Design review of a nanobody against the archaeal toxin RelE

The starting design is a 120-residue nanobody that sits against its target, an archaeal addiction module toxin RelE, mainly through CDR2 and CDR3. Residues are numbered sequentially along each chain, not by an antibody scheme.

Target sequence: MLNKVLETETFSHLFNTLEREEKEWIKKIIGQLQEDSNVGKPLRFKWFREKKFGGKRLYYLIYEKSGTVLLVAFGAKKEQQKIISHILQNKERYKKIVEN

Starting design: QLQLVETGGGLVKPGGSLRLSCVVSGFTSGVAQLAWVRQAPGKELEWVSDISVNFDVPYYADSVKGRFTISTDNAKNTLYLQMSSLKPEDTAVYYCARRIPGSENIYDYWGQGTQVTVSS

Backbone model:
């Protein structure tokens, strides 16, 4: 079954600021995530993964029970620890948004 | 304020086609997660389809898959639902709605709805 790929409000606004090539790449990755949520590299947990695009990374969360992938960030490698920390601090909030 | 206005409803015979439109105005973020939701007489609301405007990736309820197509025209701020092979069971008021980003099924803005009647 296809996964549903959703985005946070913050990610939606970020996406509109990206370069054309970055947008096209992200859309390609969405197609892969619809077919298989386990693409990309796990970060500490199976449900928290990244996928590289040059010097940047797409960050997303996997909600297997609901068949949902949530796009949460896209940013430079040097900011990775800040991005990971922020996402983990908001883990329960993201879960509530996805699952209500 | 975000406003959603549906048009294109009407009476159509079984097997026919109809295209619904939803014009979006007042939208300030430049991106909406939009859906079609319908309600048949005396029935609960039924999700039909949704799309992320950013990604142009559609999702459909099993009951309409293969018959309905959701799409957007960003230049006109318009969401479409192309309906084909219509059945009497598709008779309903069709609403355009904004899905709260990241949520699977919560809607915070609704249009007034447009009636679709499929009858011999």
């Amino acid at each position: 079954m296809l996964n549903k790929v959703l985005e946070t409000e913050t990610f939606s606004h970020l996406f509109n600021t990206l370069e054309r090539e970055e947008k096209e790449w992200i859309k390609k990755i969405i197609g892969q995530l619809q077919e298989d949520s386990n693409v990309g590299k796990p970060l500490r947990f199976k449900w928290f993964r990244e996928k590289k695009f040059g010097g940047k990374r797409l960050y997303y969360l996997i909600y297997e029970k609901s068949g949902t992938v949530l796009l949460v960030a896209f940013g430079a490698k040097k900011e990775q620890q800040k991005i990971i920390s922020h996402i983990l601090q908001n883990k329960e909030r993201y879960k509530k948004i996805v699952e209500n | 304020q975000l406003q959603l206005v549906e048009t294109g409803g009407g009476l159509v015979k079984p097997g026919g086609s109809l295209r619904l439109s939803c014009v979006v105005s007042g939208f300030t973020s430049g991106v909406a997660q939009l859906a079609w939701v319908r309600q048949a007489p005396g029935k609960e609301l039924e999700w039909v389809s949704d799309i992320s405007v950013n990604f142009d990736v559609p999702y459909y309820a099993d009951s309409v898959k293969g018959r309905f197509t959701i799409s957007t025209d960003n230049a006109k701020n318009t969401l479409y639902l192309q309906m084909s092979s219509l059945k009497p069971e598709d008779t309903a008021v069709y609403y355009c709605a904004r899905r709260i980003p990241g949520s699977e099924n919560i809607y915070d803005y609704w249009g007034q709805g447009t009636q679709v009647t499929v009858s011999s």

In CDR2, binder Asp50 forms a salt bridge with target Lys4, while binder Tyr59 lies against that lysine and hydrogen-bonds to target Gln34 and the Val5 backbone. Binder Phe55 nestles among target Glu7, Phe11, Phe15, Ile30 and Leu71, and binder Asn54 hydrogen-bonds to target Glu7 and Ser12. In CDR3, Gly102 makes a backbone-to-backbone hydrogen bond with target Glu7, and in CDR1, Ser29 rests on target His13. All structures and binding changes here are computed predictions rather than measurements.

1. Let's talk about I106Y, which is predicted to hurt binding. Binder Ile106, in CDR3, rests against target Asn100, and with tyrosine there the nanobody has no reliable placement. The larger ring may not fit where the compact isoleucine does. The starting design remains the running best.

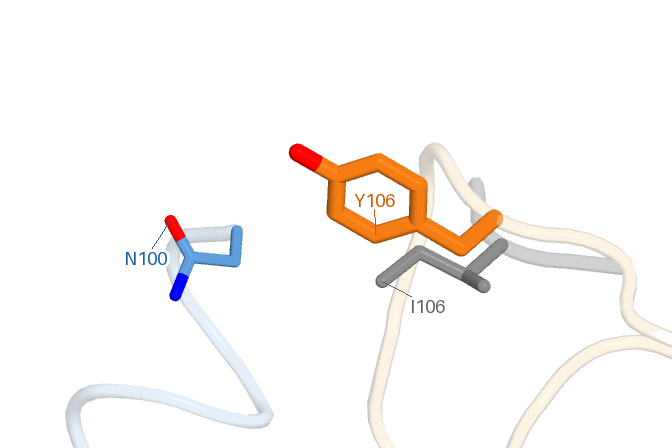
I106Y beside target Asn100, with the old side chain in gray, the new one in orange and the target in blue. These views use one predicted model apiece and draw its polar contacts as dashes; the text counts only contacts that most of the models share.

2. The model suggests that D50W with I106T hinders recognition of the target. Tryptophan removes the charge that pairs with target Lys4, threonine shrinks the side chain touching target Asn100, and no convincing complex emerges. Either mutation could be responsible, and neither is kept.

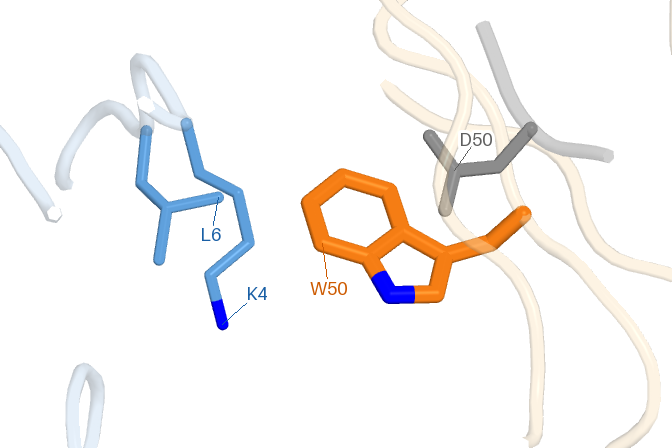
D50W with target Lys4 and Leu6.

3. Q33N with E104P makes the nanobody bind better in the prediction. In CDR1, Gln33 only grazes target Glu7, and Asn33 has no consistent contact. In CDR3, Glu104 hydrogen-bonds to target Thr68, whereas Pro104 settles against target Leu6 and Val98. Proline plausibly suits these nonpolar neighbors and stiffens the loop, though its effect is not separated from that of Q33N. This candidate becomes the running best.

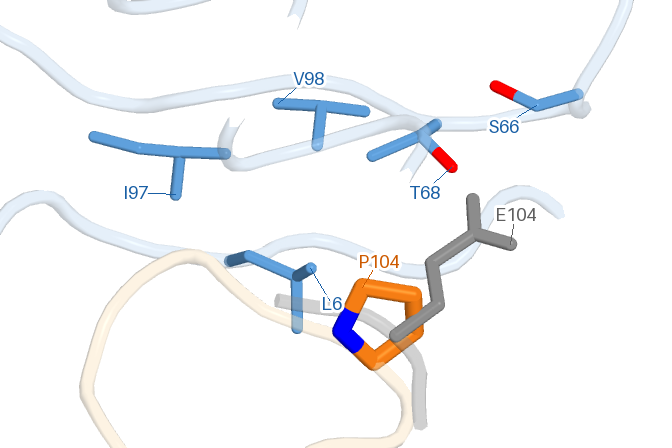
E104P with target Leu6, Ser66, Thr68, Ile97 and Val98.

4. My read on G30D is probably no real difference in predicted affinity. Neither glycine nor aspartate at this CDR1 position keeps hold of the target, so the added charge seems to have nothing to act on. The mutation is set aside.

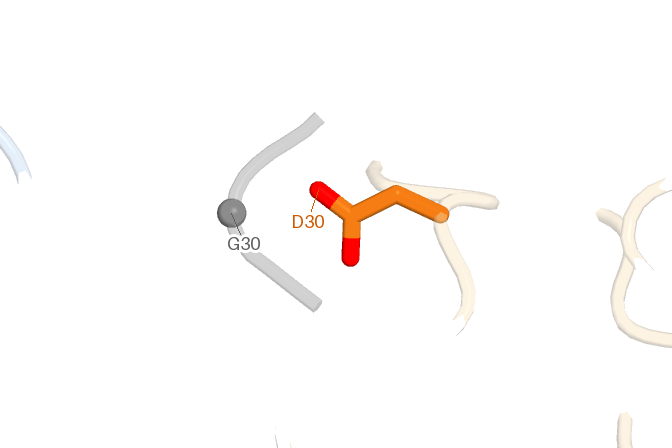
G30D, with the old binder laid onto the new pose and no target residue close enough to draw.

5. Consider D50I, which is predicted to hurt binding badly. Isoleucine cannot reproduce the salt bridge from binder Asp50 to target Lys4, and the binding orientation becomes uncertain. This single mutation suggests that the lysine needs its negative partner. The running best stands.

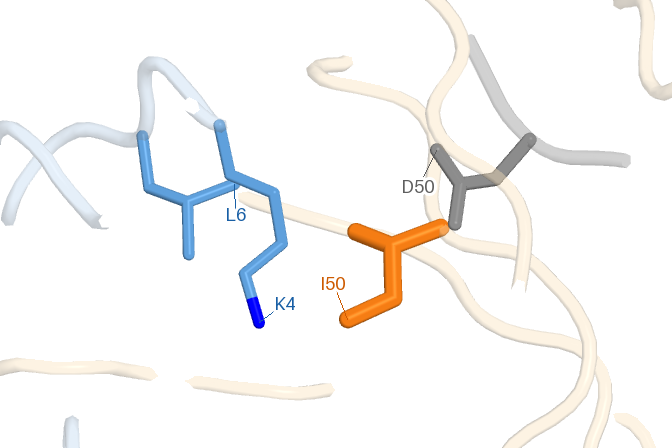
D50I with target Lys4 and Leu6.

6. The model suggests that V57T with P104M greatly hinders recognition. Binder Val57, in CDR2, only brushes target Ile30 and Gln34, while binder Pro104 sits on target Leu6 and Val98. The candidate cannot be placed with confidence. Flexible methionine may loosen CDR3, but the more polar threonine could also contribute. Both are dropped.

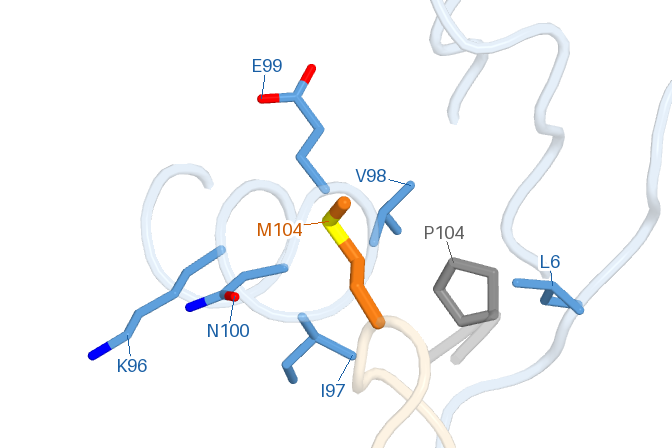
P104M laid onto the earlier design's pose, near target Leu6, Ile97 and Val98.

7. R99I with P101H makes the nanobody bind far worse in the prediction. In CDR3, Arg99 lies near the like charge of target Lys4, and Pro101 leans on target Glu9. Removing a repulsion might be expected to help, yet no dependable complex results. Histidine may disturb the loop's shape, or branched isoleucine may fit poorly. The running best is unchanged.

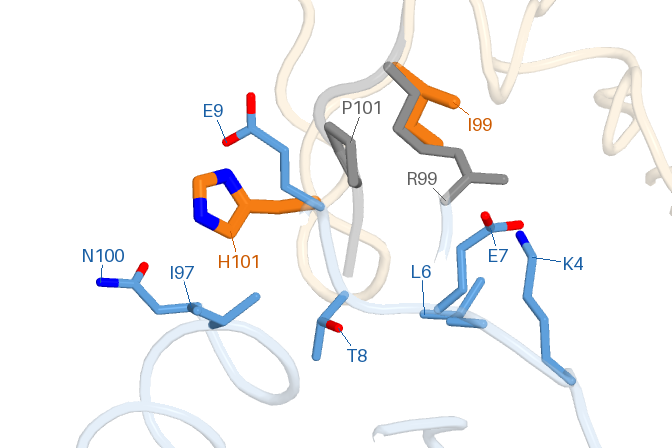
P101H and R99I laid onto the earlier design's pose, near target Lys4, Leu6, Glu7 and Glu9.

8. My read on D50E with Y59Q is a large loss in predicted affinity. Both original binder residues engage target Lys4, and their replacements leave the binding mode unresolved. Glutamate keeps the charge but reaches farther, while glutamine can hydrogen-bond but offers the lysine no aromatic face. Geometry may matter at either position, and neither mutation is kept.

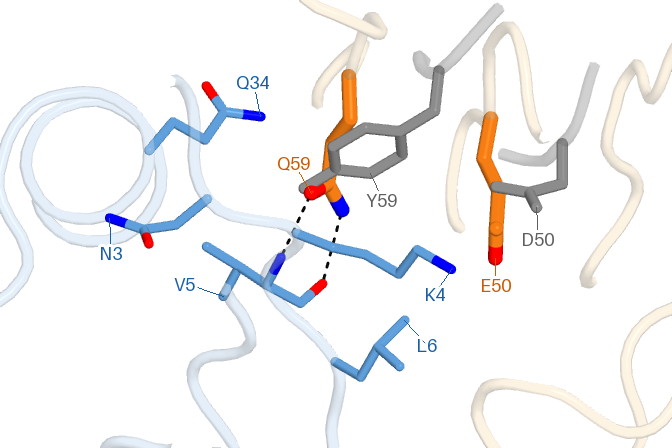
Y59Q and D50E near target Lys4, Val5 and Gln34.

9. Take D50Y with R99M, a pair predicted to hurt binding severely. It removes both the attraction of binder Asp50 to target Lys4 and the repulsion from binder Arg99, and the nanobody finds no clear seat. Any relief from losing the arginine apparently cannot offset the missing salt bridge, although methionine may carry its own cost. Both are discarded.

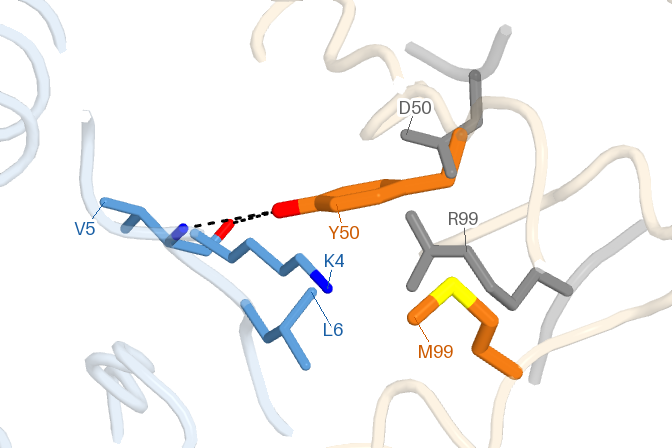
D50Y and R99M with target Lys4, Val5 and Leu6.

10. The model suggests that Y59W strongly hinders recognition. Binder Tyr59 combines packing against target Lys4 with hydrogen bonds to target Gln34 and the Val5 backbone, whereas tryptophan gives no trustworthy arrangement. An aromatic ring alone seems insufficient, perhaps because the indole is too wide or lacks the hydroxyl. Tyrosine stays.

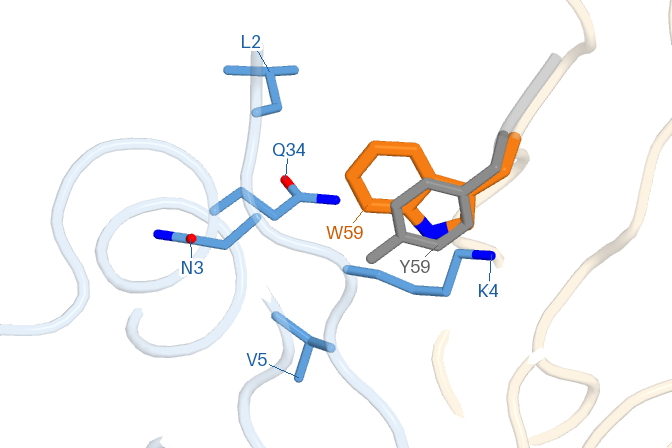
Y59W near target Lys4, Val5 and Gln34.

11. D50K with F55Y makes the nanobody bind far worse in the prediction. Lysine puts a positive charge where the binder's aspartate pairs with target Lys4. Tyrosine adds a hydroxyl to the ring that sits among nonpolar target Phe11, Phe15, Ile30 and Leu71. Both are plausible penalties, but they arrive together and the new contacts are uncertain. Neither is carried forward.

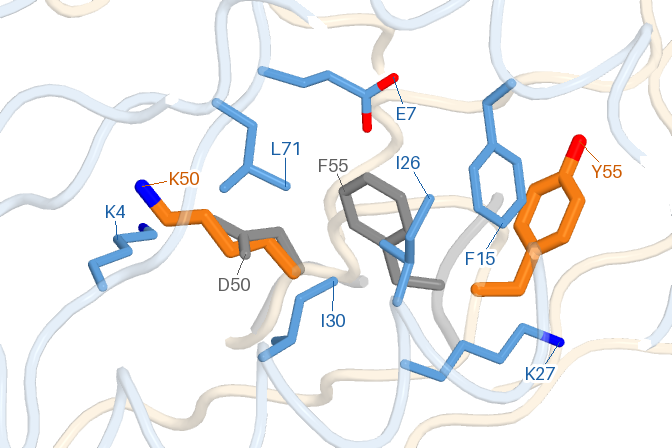
F55Y and D50K laid onto the earlier design's pose, near target Lys4, Phe15, Ile30 and Leu71.

12. My read on A32L with S103F is a steep fall in predicted affinity. Binder Ala32 has no lasting contact, and binder Ser103 just skims target Leu6 and Ile97. Enlarging both leaves no well-defined complex, possibly through crowding or altered loop shapes, though such sparse contacts do not explain the loss. The running best holds.

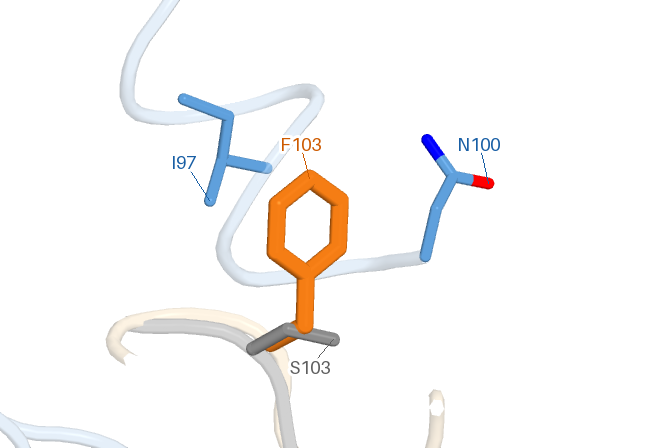
S103F with target Ile97 and Asn100.

13. Let's turn to P104G, which is predicted to hurt binding sharply. Glycine removes the ring that lies against target Leu6 and Val98 and frees the CDR3 backbone, and the nanobody's placement becomes unreliable. This isolates the proline as important, whether for packing, rigidity or both, and it stays.

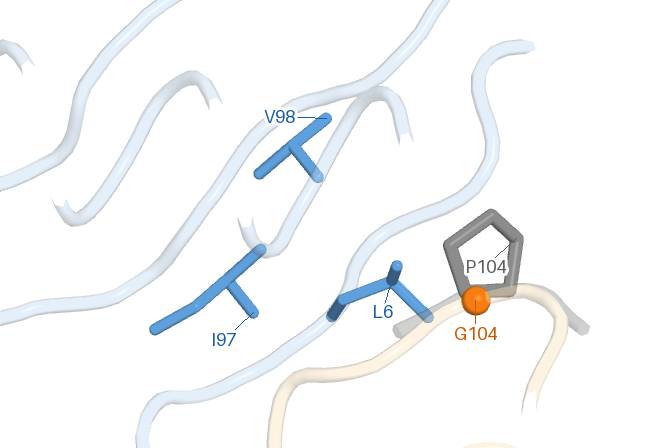
P104G laid onto the earlier design's pose, with target Leu6, Ile97 and Val98.

14. The model suggests that S29N with G30D enhances recognition. In the running best, binder Ser29 no longer rests on target His13, and neither CDR1 position touches the target consistently before or after mutation, so contacts do not explain the gain. Since G30D alone makes little difference, the benefit presumably comes from S29N or from the combination. This candidate becomes the running best.

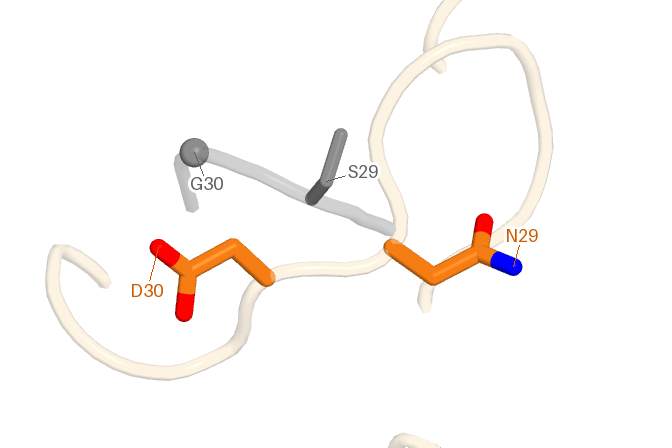
G30D and S29N, with the old binder laid onto the new pose and no target residue close enough to draw.

15. D50A makes the nanobody bind far worse in the prediction. Alanine removes the salt bridge to target Lys4, and no credible binding mode remains. Because small alanine fares poorly just as bulkier isoleucine does, the missing carboxylate is a likelier cause than crowding. The binder keeps Asp50.

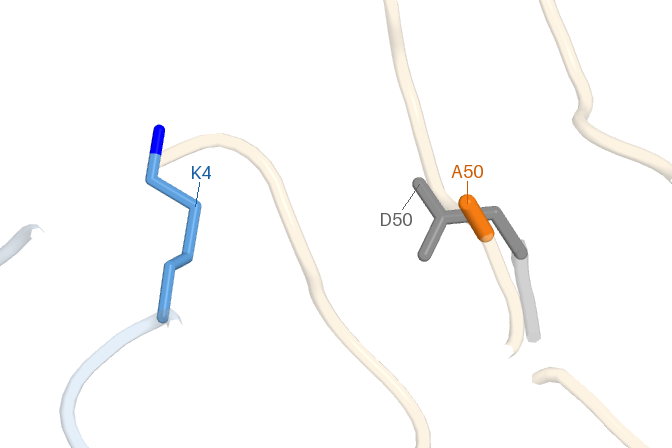
D50A with target Lys4.

16. My read on P101V with I106F is a large loss in predicted affinity. Binder Pro101 and Ile106 rest on target Glu9 and Asn100, respectively, and the mutated nanobody has no settled position. Both replacements are nonpolar, which suggests a problem of shape, either a less constrained loop or an oversized ring. Neither is adopted.

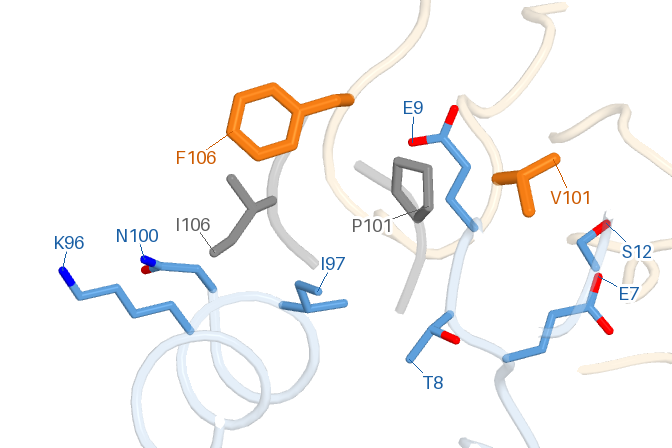
P101V and I106F near target Glu7, Glu9, Ile97 and Asn100.

17. Consider R99L, which is predicted to help binding greatly. In the running best, binder Arg99 only grazes target Leu6, and its replacement only grazes target Lys4. Elsewhere, binder Asp30 now meets target His13 and binder Ala32 meets target Glu7. In exchange, that aspartate nears the like charge of target Glu9, and hydrogen bonds disappear from binder Tyr59 to target Gln34 and from binder Ser103 to the target's Ile97 backbone. Removing a positive charge that lies near target Lys4 in earlier designs may let the interface resettle with CDR1 closer. Isoleucine and methionine also remove that charge, so the losses in candidates 7 and 9 may reflect their shapes or their partner mutations. R99L is kept.

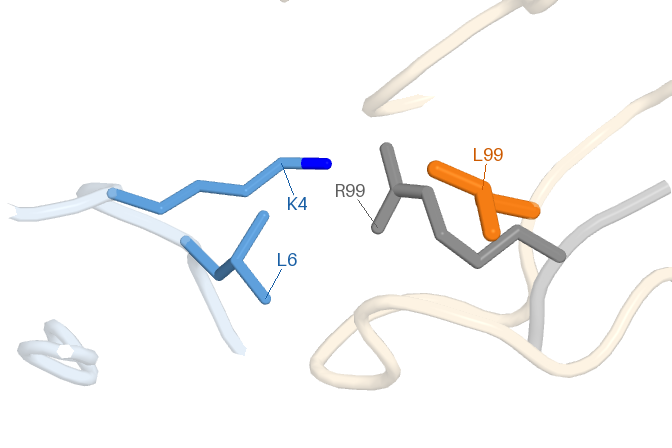
R99L with target Lys4 and Leu6.

Candidate 17 is the best design overall, carrying S29N, G30D, Q33N, R99L and E104P. It is predicted to bind far better than the starting design, with a confidently modelled interface.

Final design: QLQLVETGGGLVKPGGSLRLSCVVSGFTNDVANLAWVRQAPGKELEWVSDISVNFDVPYYADSVKGRFTISTDNAKNTLYLQMSSLKPEDTAVYYCARLIPGSPNIYDYWGQGTQVTVSS

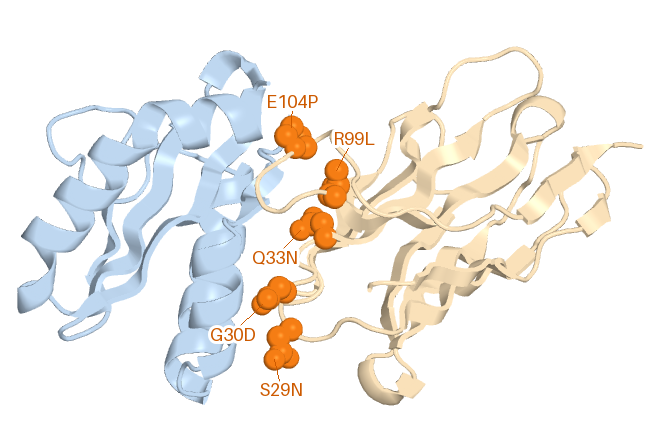
The final complex, with the target in pale blue, the binder in pale orange and side chains that differ from the start as orange spheres.

The predictions favor a binder that holds target Lys4 with an aspartate at position 50 and a tyrosine at 59, the latter also hydrogen-bonding to the target's Val5 backbone. Binder Phe55 covers the nonpolar patch around target Phe11, Phe15, Ile30 and Leu71, while binder Asn54 and Gly102 hydrogen-bond to target Glu7. These three make the same contacts in the starting and final designs, though none is tested alone.

In CDR3, the predictions favor leucine over arginine at 99, proline at 104 against target Leu6 and Val98, and isoleucine at 106 against target Asn100. Binder Pro101 also seems worth keeping, although it is only ever replaced alongside another mutation. In CDR1, Asn29, Asp30 and Asn33 belong to the favored design, with their individual contributions unresolved.

The changes to avoid are removing the acid at binder position 50, putting tryptophan at 59, giving up the proline at 104 and placing an aromatic ring at 106. Enlarging positions 32 and 103 together is also disfavored.